# Reshaping a nanobody against a bacterial phosphoesterase

Our target is a bacterial calcineurin-like phosphoesterase domain-containing protein: MSLGQVVALLADVHGEQELLRRALALCRTESVETIALLGDLFDRPDQADHCALLLAGWLVIGVYGNHERELALAARQRDLGLRRQTITLLQALRDRIVIEGVCLTHEVTGEDWAFSDALGRVASGVNGSHADQRPRLTFAGHTHYRQARDDRGSLDLSRGRVELDPRRRYLINPGPVVAGQFAIWYRQADVVVFREVDPVASLRVADRRRA

Our starting binder is a nanobody: QVQLVESGGGSVQAGGSLRLSCAASGNIDSINAMGWFRQAPGKEREGVAALHTGFDGTYYADSVKGRFTVSLDNAKNTVYLQMNSLKPEDTALYYCAARDKGYFGVRLDPKFYDYWGQGTQVTVSA

Predicted starting complex, target first:
């Protein structure tokens, strides 16, 4: 299994179909090979088919949150009237993915990721024997807070990008698609570029305020 | 754990047609995409056509759109490539490929495919 060379990192879409469509259009312009989903693609089952339809033209790998997990489980038990591509999408999602030294997860949990200020003190040593087995890169969502950290603390995102050092370990949240935020990882140059999609007057801002 | 056997290659004159077949065997429940790639002498292997085995999703290289059709016979675990209006530029060794589950969607890039056949030669004379 390969992540490809140009990877888009999309978290916390929450059924915002127009924002997802615009993010995917930008991914096409940027020659993205793989869409990595970091959980919370939708809040309700009635949003699932449209999200899957938008993703059908893409190579997608990813993790799910509780809503996707529940719908995937229910779809195995009975016919919910979901489209075939939706069922296929749900079956492809996992709780956590570790591949090529990269972890994809929705929520950062457990002590394995404790190299940040709050989490890193348990691990204490980037050069420790246990730390050598942890992924170099962790991409996560859930918090709705765009962030990049390495083993020394938070990184400055004012330039809209992070140039990765192969000797460092990173935790990166691309920001939530529900706020028009995502990121693209260019593996050849080993840089993560944070992207935004322009708001449109028809965007569903009110739904976010009611959630 | 998946074996792929191509057949149907041969020689044909420009404007002619051929149909390639690829029979999959072994742990076929582990795969969710199948497709065709080709390699001309001295060139990189390139994607021709592919499909997702779980839904109606097909993808074609621009150079073959409208001339080639990929299809799947689920009962025989066999993917086909119908090649019409063949051109000398279509001359190549054609490979069947399959991909393990874990992805949604399809991409015509060899690095995303896990299993490969030995290839079948297609030669199109002017």
């Amino acid at each position: 299994m390969s992540l490809g060379q140009v990877v888009a990192l999309l978290a916390d879409v929450h059924g915002e179909q127009e924002l997802l469509r615009r993010a995917l259009a930008l991914c096409r312009t940027e020659s993205v090979e793989t869409i990595a989903l970091l959980g919370d693609l939708f809040d309700r089952p009635d949003q699932a088919d449209h999200c899957a339809l938008l993703l059908a033209g893409w190579l997608v790998i990813g993790v799910y949150g509780n809503h996707e997990r529940e719908l995937a489980l229910a779809a195995r038990q009975r016919d919910l009237g979901l489209r075939r591509q939706t069922i296929t999408l749900l079956q492809a999602l996992r709780d956590r993915i570790v591949i090529e030294g990269v972890c994809l997860t929705h929520e950062v949990t457990g002590e394995d990721w404790a190299f940040s200020d709050a989490l890193g003190r348990v691990a204490s040593g980037v050069n420790g024997s246990h730390a050598d087995q942890r992924p170099r890169l962790t991409f996560a969502g859930h918090t709705h807070y765009r962030q990049a950290r390495d083993d020394r603390g938070s990184l400055d995102l004012s330039r809209g990008r992070v140039e990765l050092d192969p000797r460092r370990r990173y935790l990166i949240n691309p920001g939530p698609v529900v706020a028009g935020q995502f990121a693209i990882w260019y593996r050849q140059a080993d840089v993560v570029v944070f992207r935004e999609v322009d708001p449109v007057a028809s965007l569903r801002v009110a739904d976010r305020r009611r959630a | 754990q998946v074996q792929l056997v191509e057949s149907g290659g041969g020689s044909v004159q420009a404007g002619g047609s051929l149909r390639l077949s690829c029979a999959a065997s072994g742990n076929i429940d582990s795969i969710n995409a199948m497709g065709w790639f080709r390699q001309a002498p001295g060139k990189e292997r390139e994607g021709v056509a592919a499909l997702h085995t779980g839904f109606d999703g097909t993808y074609y290289a621009d150079s073959v759109k409208g001339r080639f059709t990929v299809s799947l016979d689920n009962a025989k675990n066999t993917v086909y490539l119908q090649m019409n209006s063949l051109k000398p530029e279509d001359t190549a060794l054609y490979y069947c490929a399959a991909r393990d589950k874990g992805y949604f969607g399809v991409r015509l890039d060899p690095k995303f495919y896990d299993y490969w056949g030995q290839g079948t030669q297609v030669t199109v004379s002017a």

The site combines the target's N-terminus, a stretch around L59 and V60, acidic E33, and a helix bearing R84, Q85 and T88. The binder's CDR2 loop meets that helix, and CDR3 covers the rest. Numbering runs sequentially along each chain, without an antibody scheme.

Every structure and outcome here is computed, with no experiment behind it. Each step makes replacements in the baseline, our best design so far.

## 1. G105L

If I had to sum up the prediction for G105L, it'd be "much worse." This CDR3 glycine just grazes target W58 and L59, and with leucine no reliable complex emerges. The loop may need glycine's small size or backbone freedom.

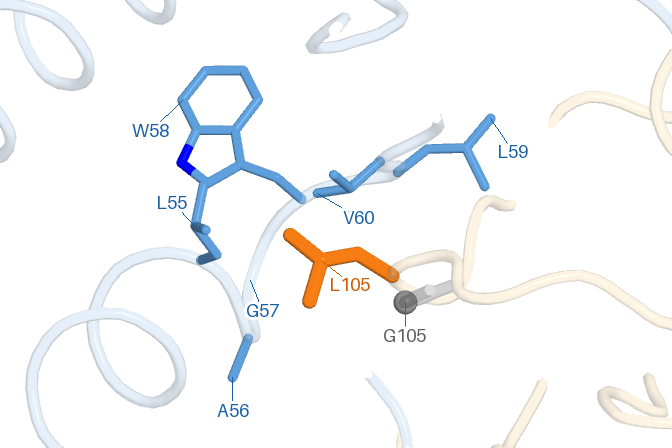
G105L laid onto the earlier pose near target W58 and L59, with old side chains gray, new ones orange and target residues blue. Here and below, any dashes link polar atoms that lie close in one sampled model; the text follows the consensus of the predictions, so the two can differ.

## 2. F55W, V106T, R107L

Honestly, this mutant looks like a big step backward in predicted binding. Binder F55 rests on the target's R84 helix, V106 brushes W58 and L59, and R107 lies against E33 and L59. The variant has no trustworthy pose, so we can't single out a culprit.

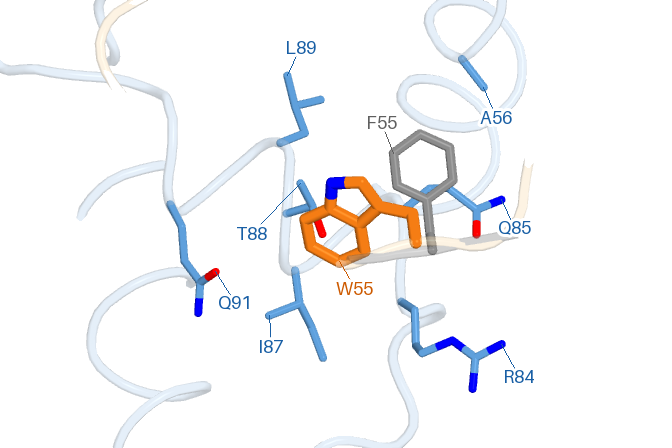
F55W laid onto the earlier pose near target R84, Q85 and T88.

## 3. F55L, G102F

Computed against the baseline, F55L with G102F is flat for binding. The smaller leucine keeps target Q85 and T88 but loses R84. In CDR3, phenylalanine packs against target M1 and R94, which glycine hardly reached. Perhaps gain and loss cancel.

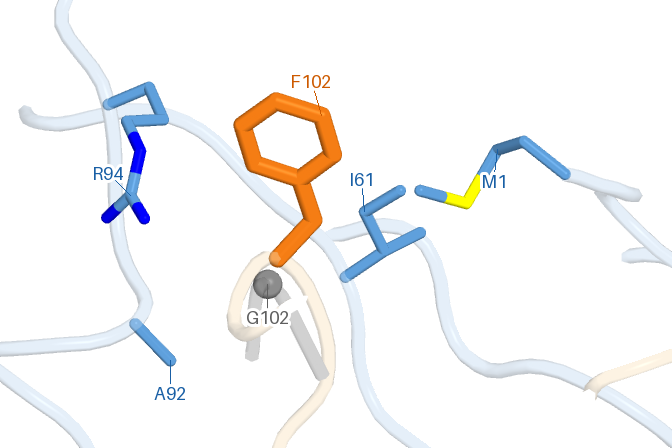
G102F beside target M1, I61, A92 and R94.

## 4. R107S

Introduced into the binder, R107S leaves predicted affinity about the same. Serine still touches target L59 but gives up E33, so arginine's length and charge seem dispensable.

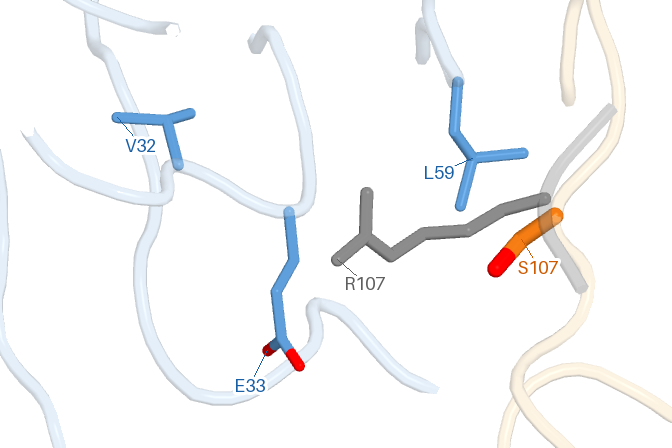
R107S beside target E33 and L59.

## 5. G54Q, Y103F, D114K

In a word, the prediction for this trio is neutral. Binder Q54 makes a backbone hydrogen bond to target R84. Without its hydroxyl, residue 103 loses a hydrogen bond to target S2 but keeps M1 and L59 and adds I61. Binder K114 drifts from M1. The ring at 103 may matter more than its hydroxyl.

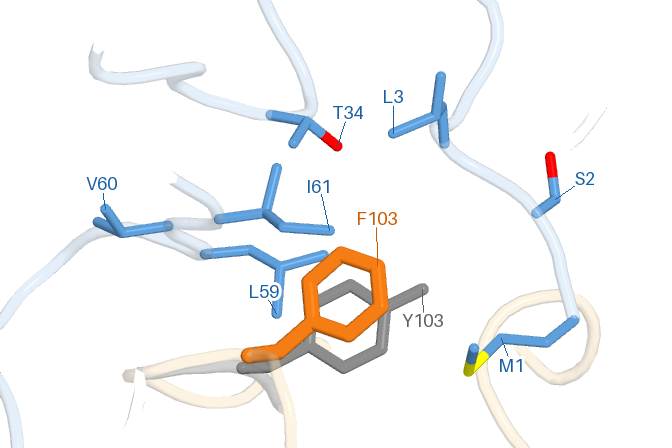
Y103F beside target M1, S2, L59 and I61.

## 6. F112L

Honestly, F112L looks like a major setback in predicted binding. The CDR3 phenylalanine covers target S2, G4 and L59, while leucine reaches only L59. Elsewhere, binder F55 leaves R84, and R107 leaves E33, bonding to G57's backbone and approaching the like-charged target R28. A broad ring probably helps seat the whole loop.

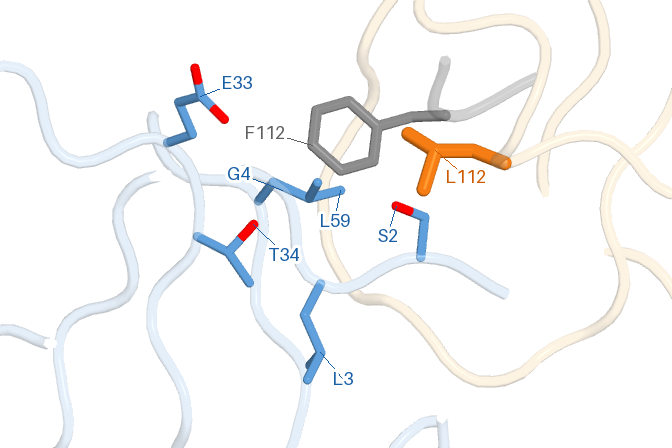
F112L beside target S2, G4 and L59.

## 7. R107D, D114I

Against the baseline, computed binding for this pair is worse. Binder D107 keeps only target L59, and I114 loses a faint contact with M1. Serine is tolerated at 107, so I suspect the negative charge near target E33, though D114I may contribute.

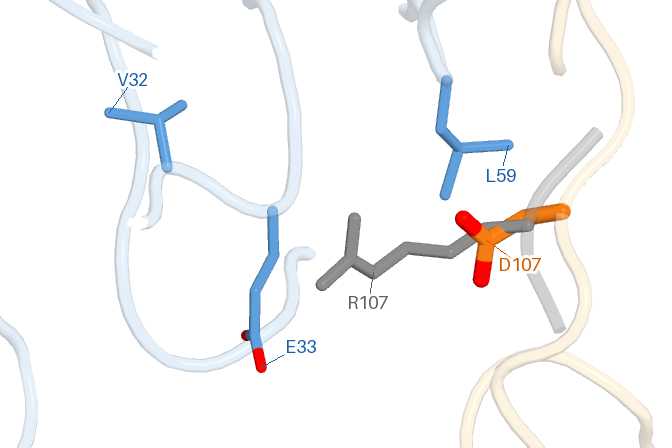
R107D beside target E33 and L59.

## 8. Y103K, F104Y, D114S

Together, these replacements severely compromise predicted affinity, and no dependable pose remains. In the baseline, binder F104 nestles among target L55, A56, V60, Q85, T88 and L89, with a backbone hydrogen bond to V60. A hydroxyl may fit that largely greasy pocket poorly, but lysine also removes the ring covering M1 and L59, and D114 changes too.

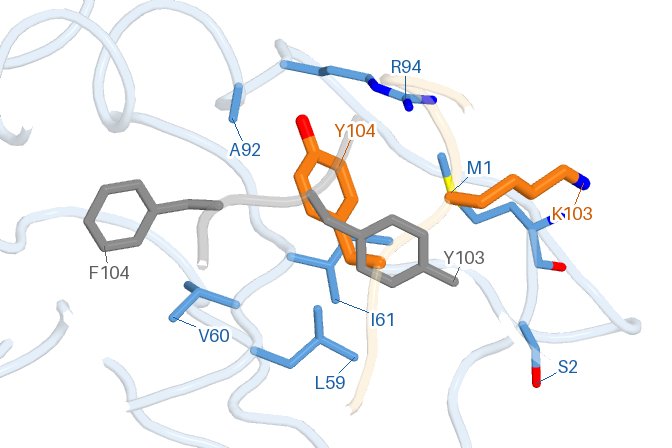
F104Y and Y103K laid onto the earlier pose near target M1, S2, L59 and V60.

## 9. G102D, D109N

My summary of this prediction would be "far worse." Yet binder D102 gains packing on target M1 and a salt bridge with R94, while N109 removes a like-charge pairing with E33. Those contacts don't explain the loss, although placing a carboxylate near hydrophobic I61 could be costly.

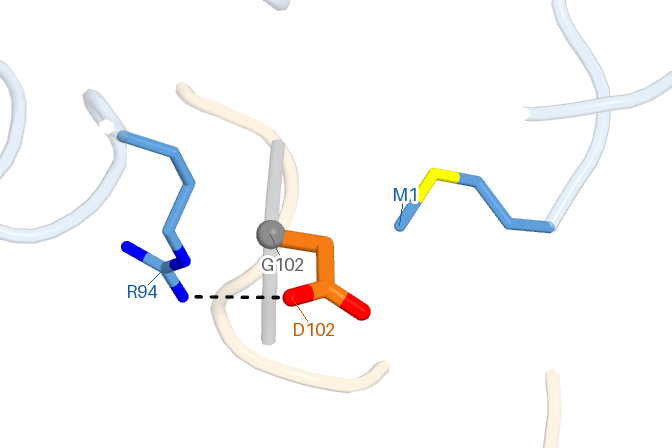
G102D beside target M1 and R94.

## 10. G54Y

Honestly, G54Y looks like a wash in the prediction. Glycine only skims the target helix, whereas tyrosine packs on I87 and makes a backbone hydrogen bond to R84. Extra contact here apparently buys little.

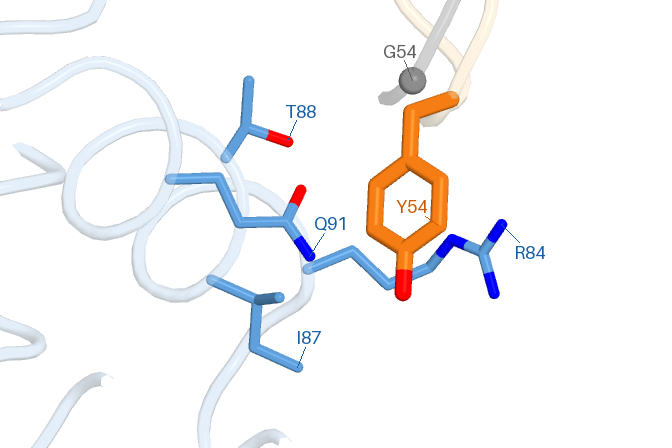
G54Y beside target R84, I87 and T88.

## 11. N32D, K101P, G102I

Computed against the baseline, this trio is positive for binding, and we carry it forward. Binder I102 packs against target M1, I61 and I97, and P101 makes a backbone hydrogen bond to R94. Binder D100 and K111 also pick up M1 and G4, respectively, while CDR1 residue 32 stays out of contact. Isoleucine plausibly fills a hydrophobic gap as proline stiffens the loop, but we can't divide the credit.

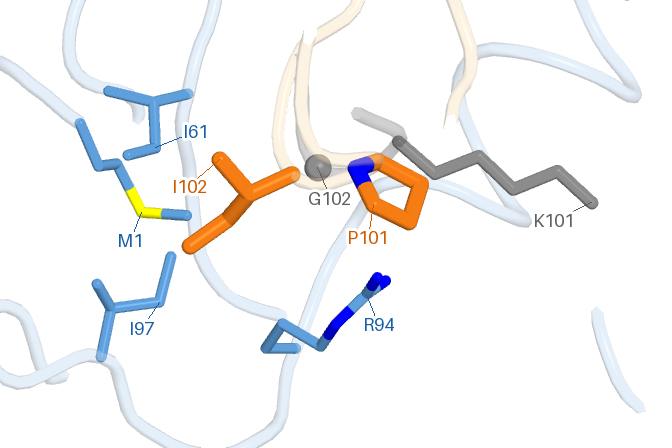
G102I and K101P beside target M1, I61, R94 and I97.

## 12. A33V, M34F

Introduced into the binder, A33V and M34F improve predicted affinity, and both join the baseline. Neither CDR1 position steadily touches the target, before or after, and binder D100 actually loses M1. The contacts offer no explanation; better internal support for the loops is one possibility.

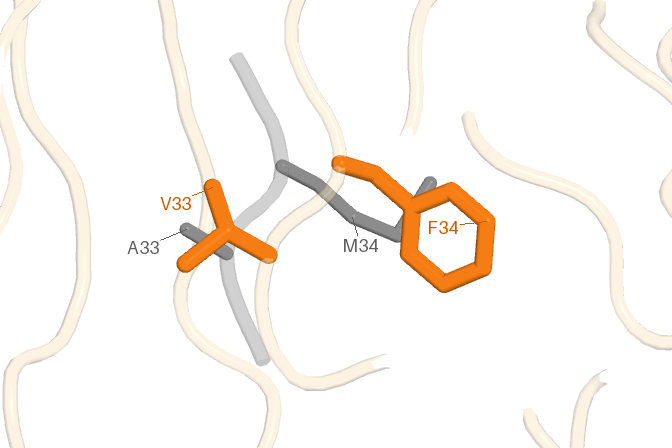
A33V and M34F, with no target residue close enough to draw.

## 13. F55Y, D109N, F112Y

One word for this prediction: neutral. Binder Y55 adds target Q85, N109 moves clear of E33, and Y112 trades G4 packing for a hydrogen bond to E33. Among other shifts, binder D56 gains a salt bridge with R84 and F104 loses T88. Tyrosine seems acceptable at 112, and seeing D109N tolerated here points suspicion at G102D in step 9.

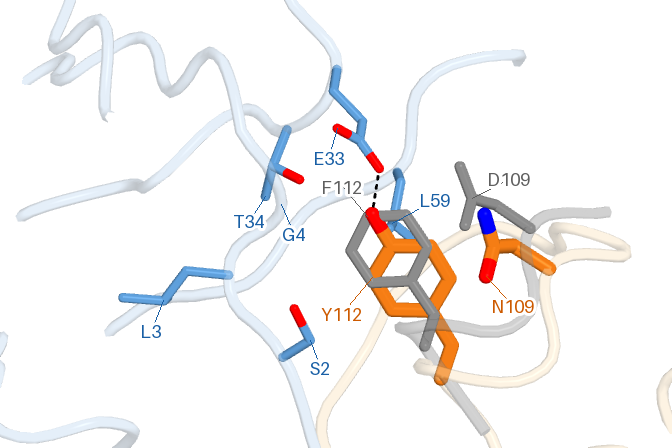
F112Y and D109N beside target S2, G4, E33 and L59.

## 14. I102T, D114A

Honestly, this mutant looks like a step backward in modelled binding. Threonine still touches target M1 and I61, but offers less hydrophobic surface. Alanine keeps packing on M1 but loses the hydrogen bond that binder D114 now makes to its backbone. Either could outweigh Y103's added contact with M1.

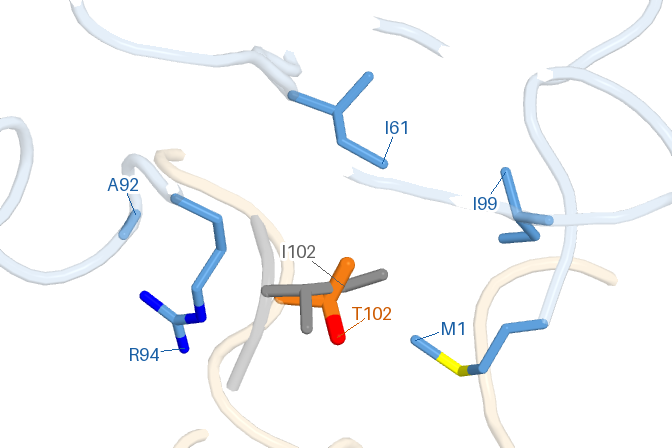
I102T beside target M1, I61 and R94.

## 15. T53I

The computed outcome for T53I is level with the baseline. Neither side chain at this CDR2 position holds a contact with the target, so the added greasiness presumably has nothing to work on.

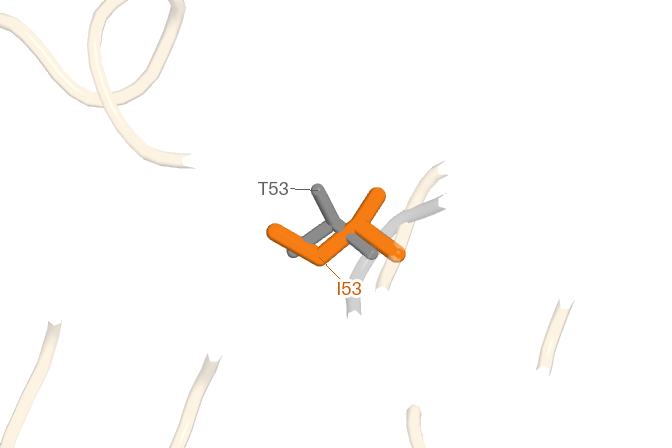
T53I, with no target residue near enough to show.

## 16. F104G, K111R, F112D

With these replacements, predicted affinity falls sharply and the pose becomes unreliable. Glycine removes the ring from the target's L55 and L89 pocket, aspartate replaces the ring over S2, G4 and L59, and arginine displaces the lysine paired with E33. Losing both aromatics is the likeliest cause.

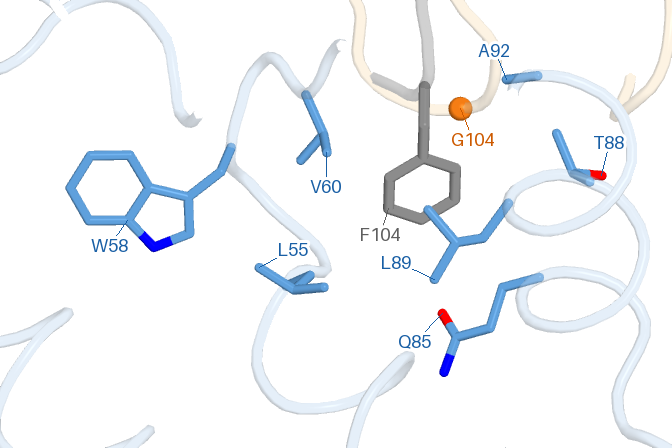
F104G laid onto the earlier pose near target L55, V60, T88 and L89.

## 17. R99Q

If I had to sum up the prediction for R99Q, it'd be "better," and it enters the baseline. Both side chains only brush target L59, so the effect looks indirect. Binder D100 regains M1 and I102 adds R94, while F55 slips off R84 and T88, and P101 loses its hydrogen bond. CDR3 may be settling more favorably.

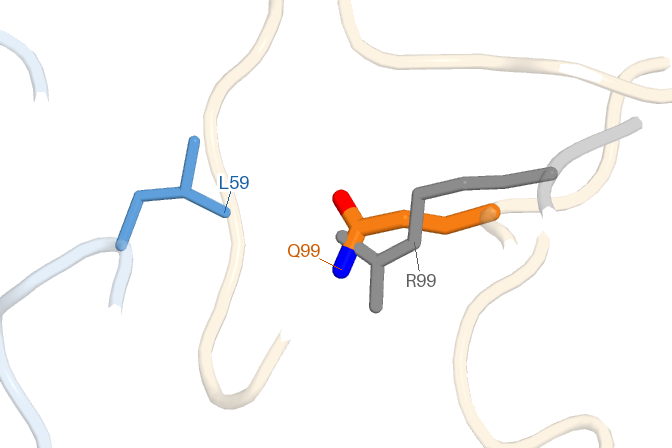
R99Q beside target L59.

## 18. G54K

Honestly, G54K looks like a wash for predicted binding. Lysine adds packing on target T88 and keeps the backbone hydrogen bond to R84 that glycine already makes. As with tyrosine, a side chain here brings no evident benefit.

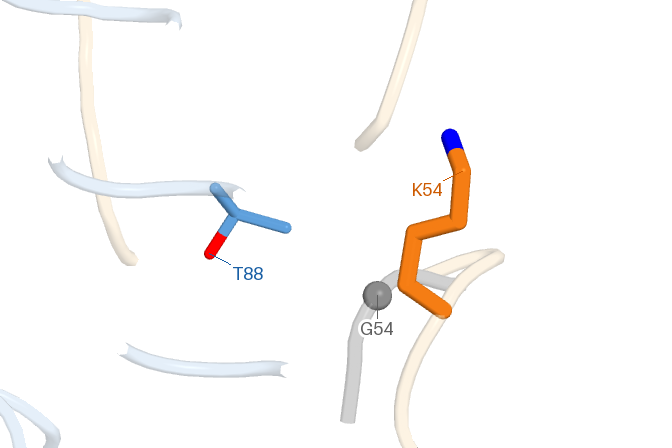
G54K beside target T88.

## What this target wants

Our best design comes from step 17 and carries N32D, A33V, M34F, R99Q, K101P and G102I. Its modelled interface is confident, and its predicted binding is far better than the starting design's.

Here is its sequence: QVQLVESGGGSVQAGGSLRLSCAASGNIDSIDVFGWFRQAPGKEREGVAALHTGFDGTYYADSVKGRFTVSLDNAKNTVYLQMNSLKPEDTALYYCAAQDPIYFGVRLDPKFYDYWGQGTQVTVSA

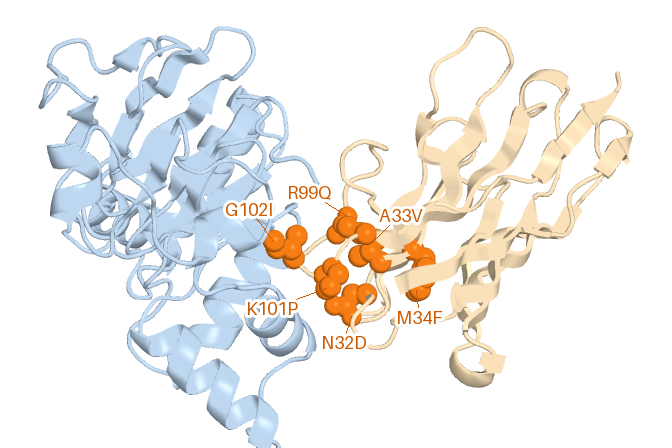
The whole final complex, with the target pale blue, the binder pale orange and side chains that differ from the start as orange spheres.

The predictions favor an interface carried by CDR3. Keep phenylalanine at 104 in the target's pocket around L55, V60 and L89, and aromatic rings at 103 and 112 against L59 and the N-terminus. Pair hydrophobic I102, facing target M1 and I61, with P101. The favored design also retains K111's salt bridge to target E33 and D114's hydrogen bond to M1, though neither is tested alone.

Glutamine at 99 and the V33/F34 pair appear to help indirectly, while CDR2 positions 53 and 54 look permissive. The predictions argue against leucine at 105 or 112 and, less firmly, against polar side chains at 102, an acid at 107, or giving up the rings at 103 and 104.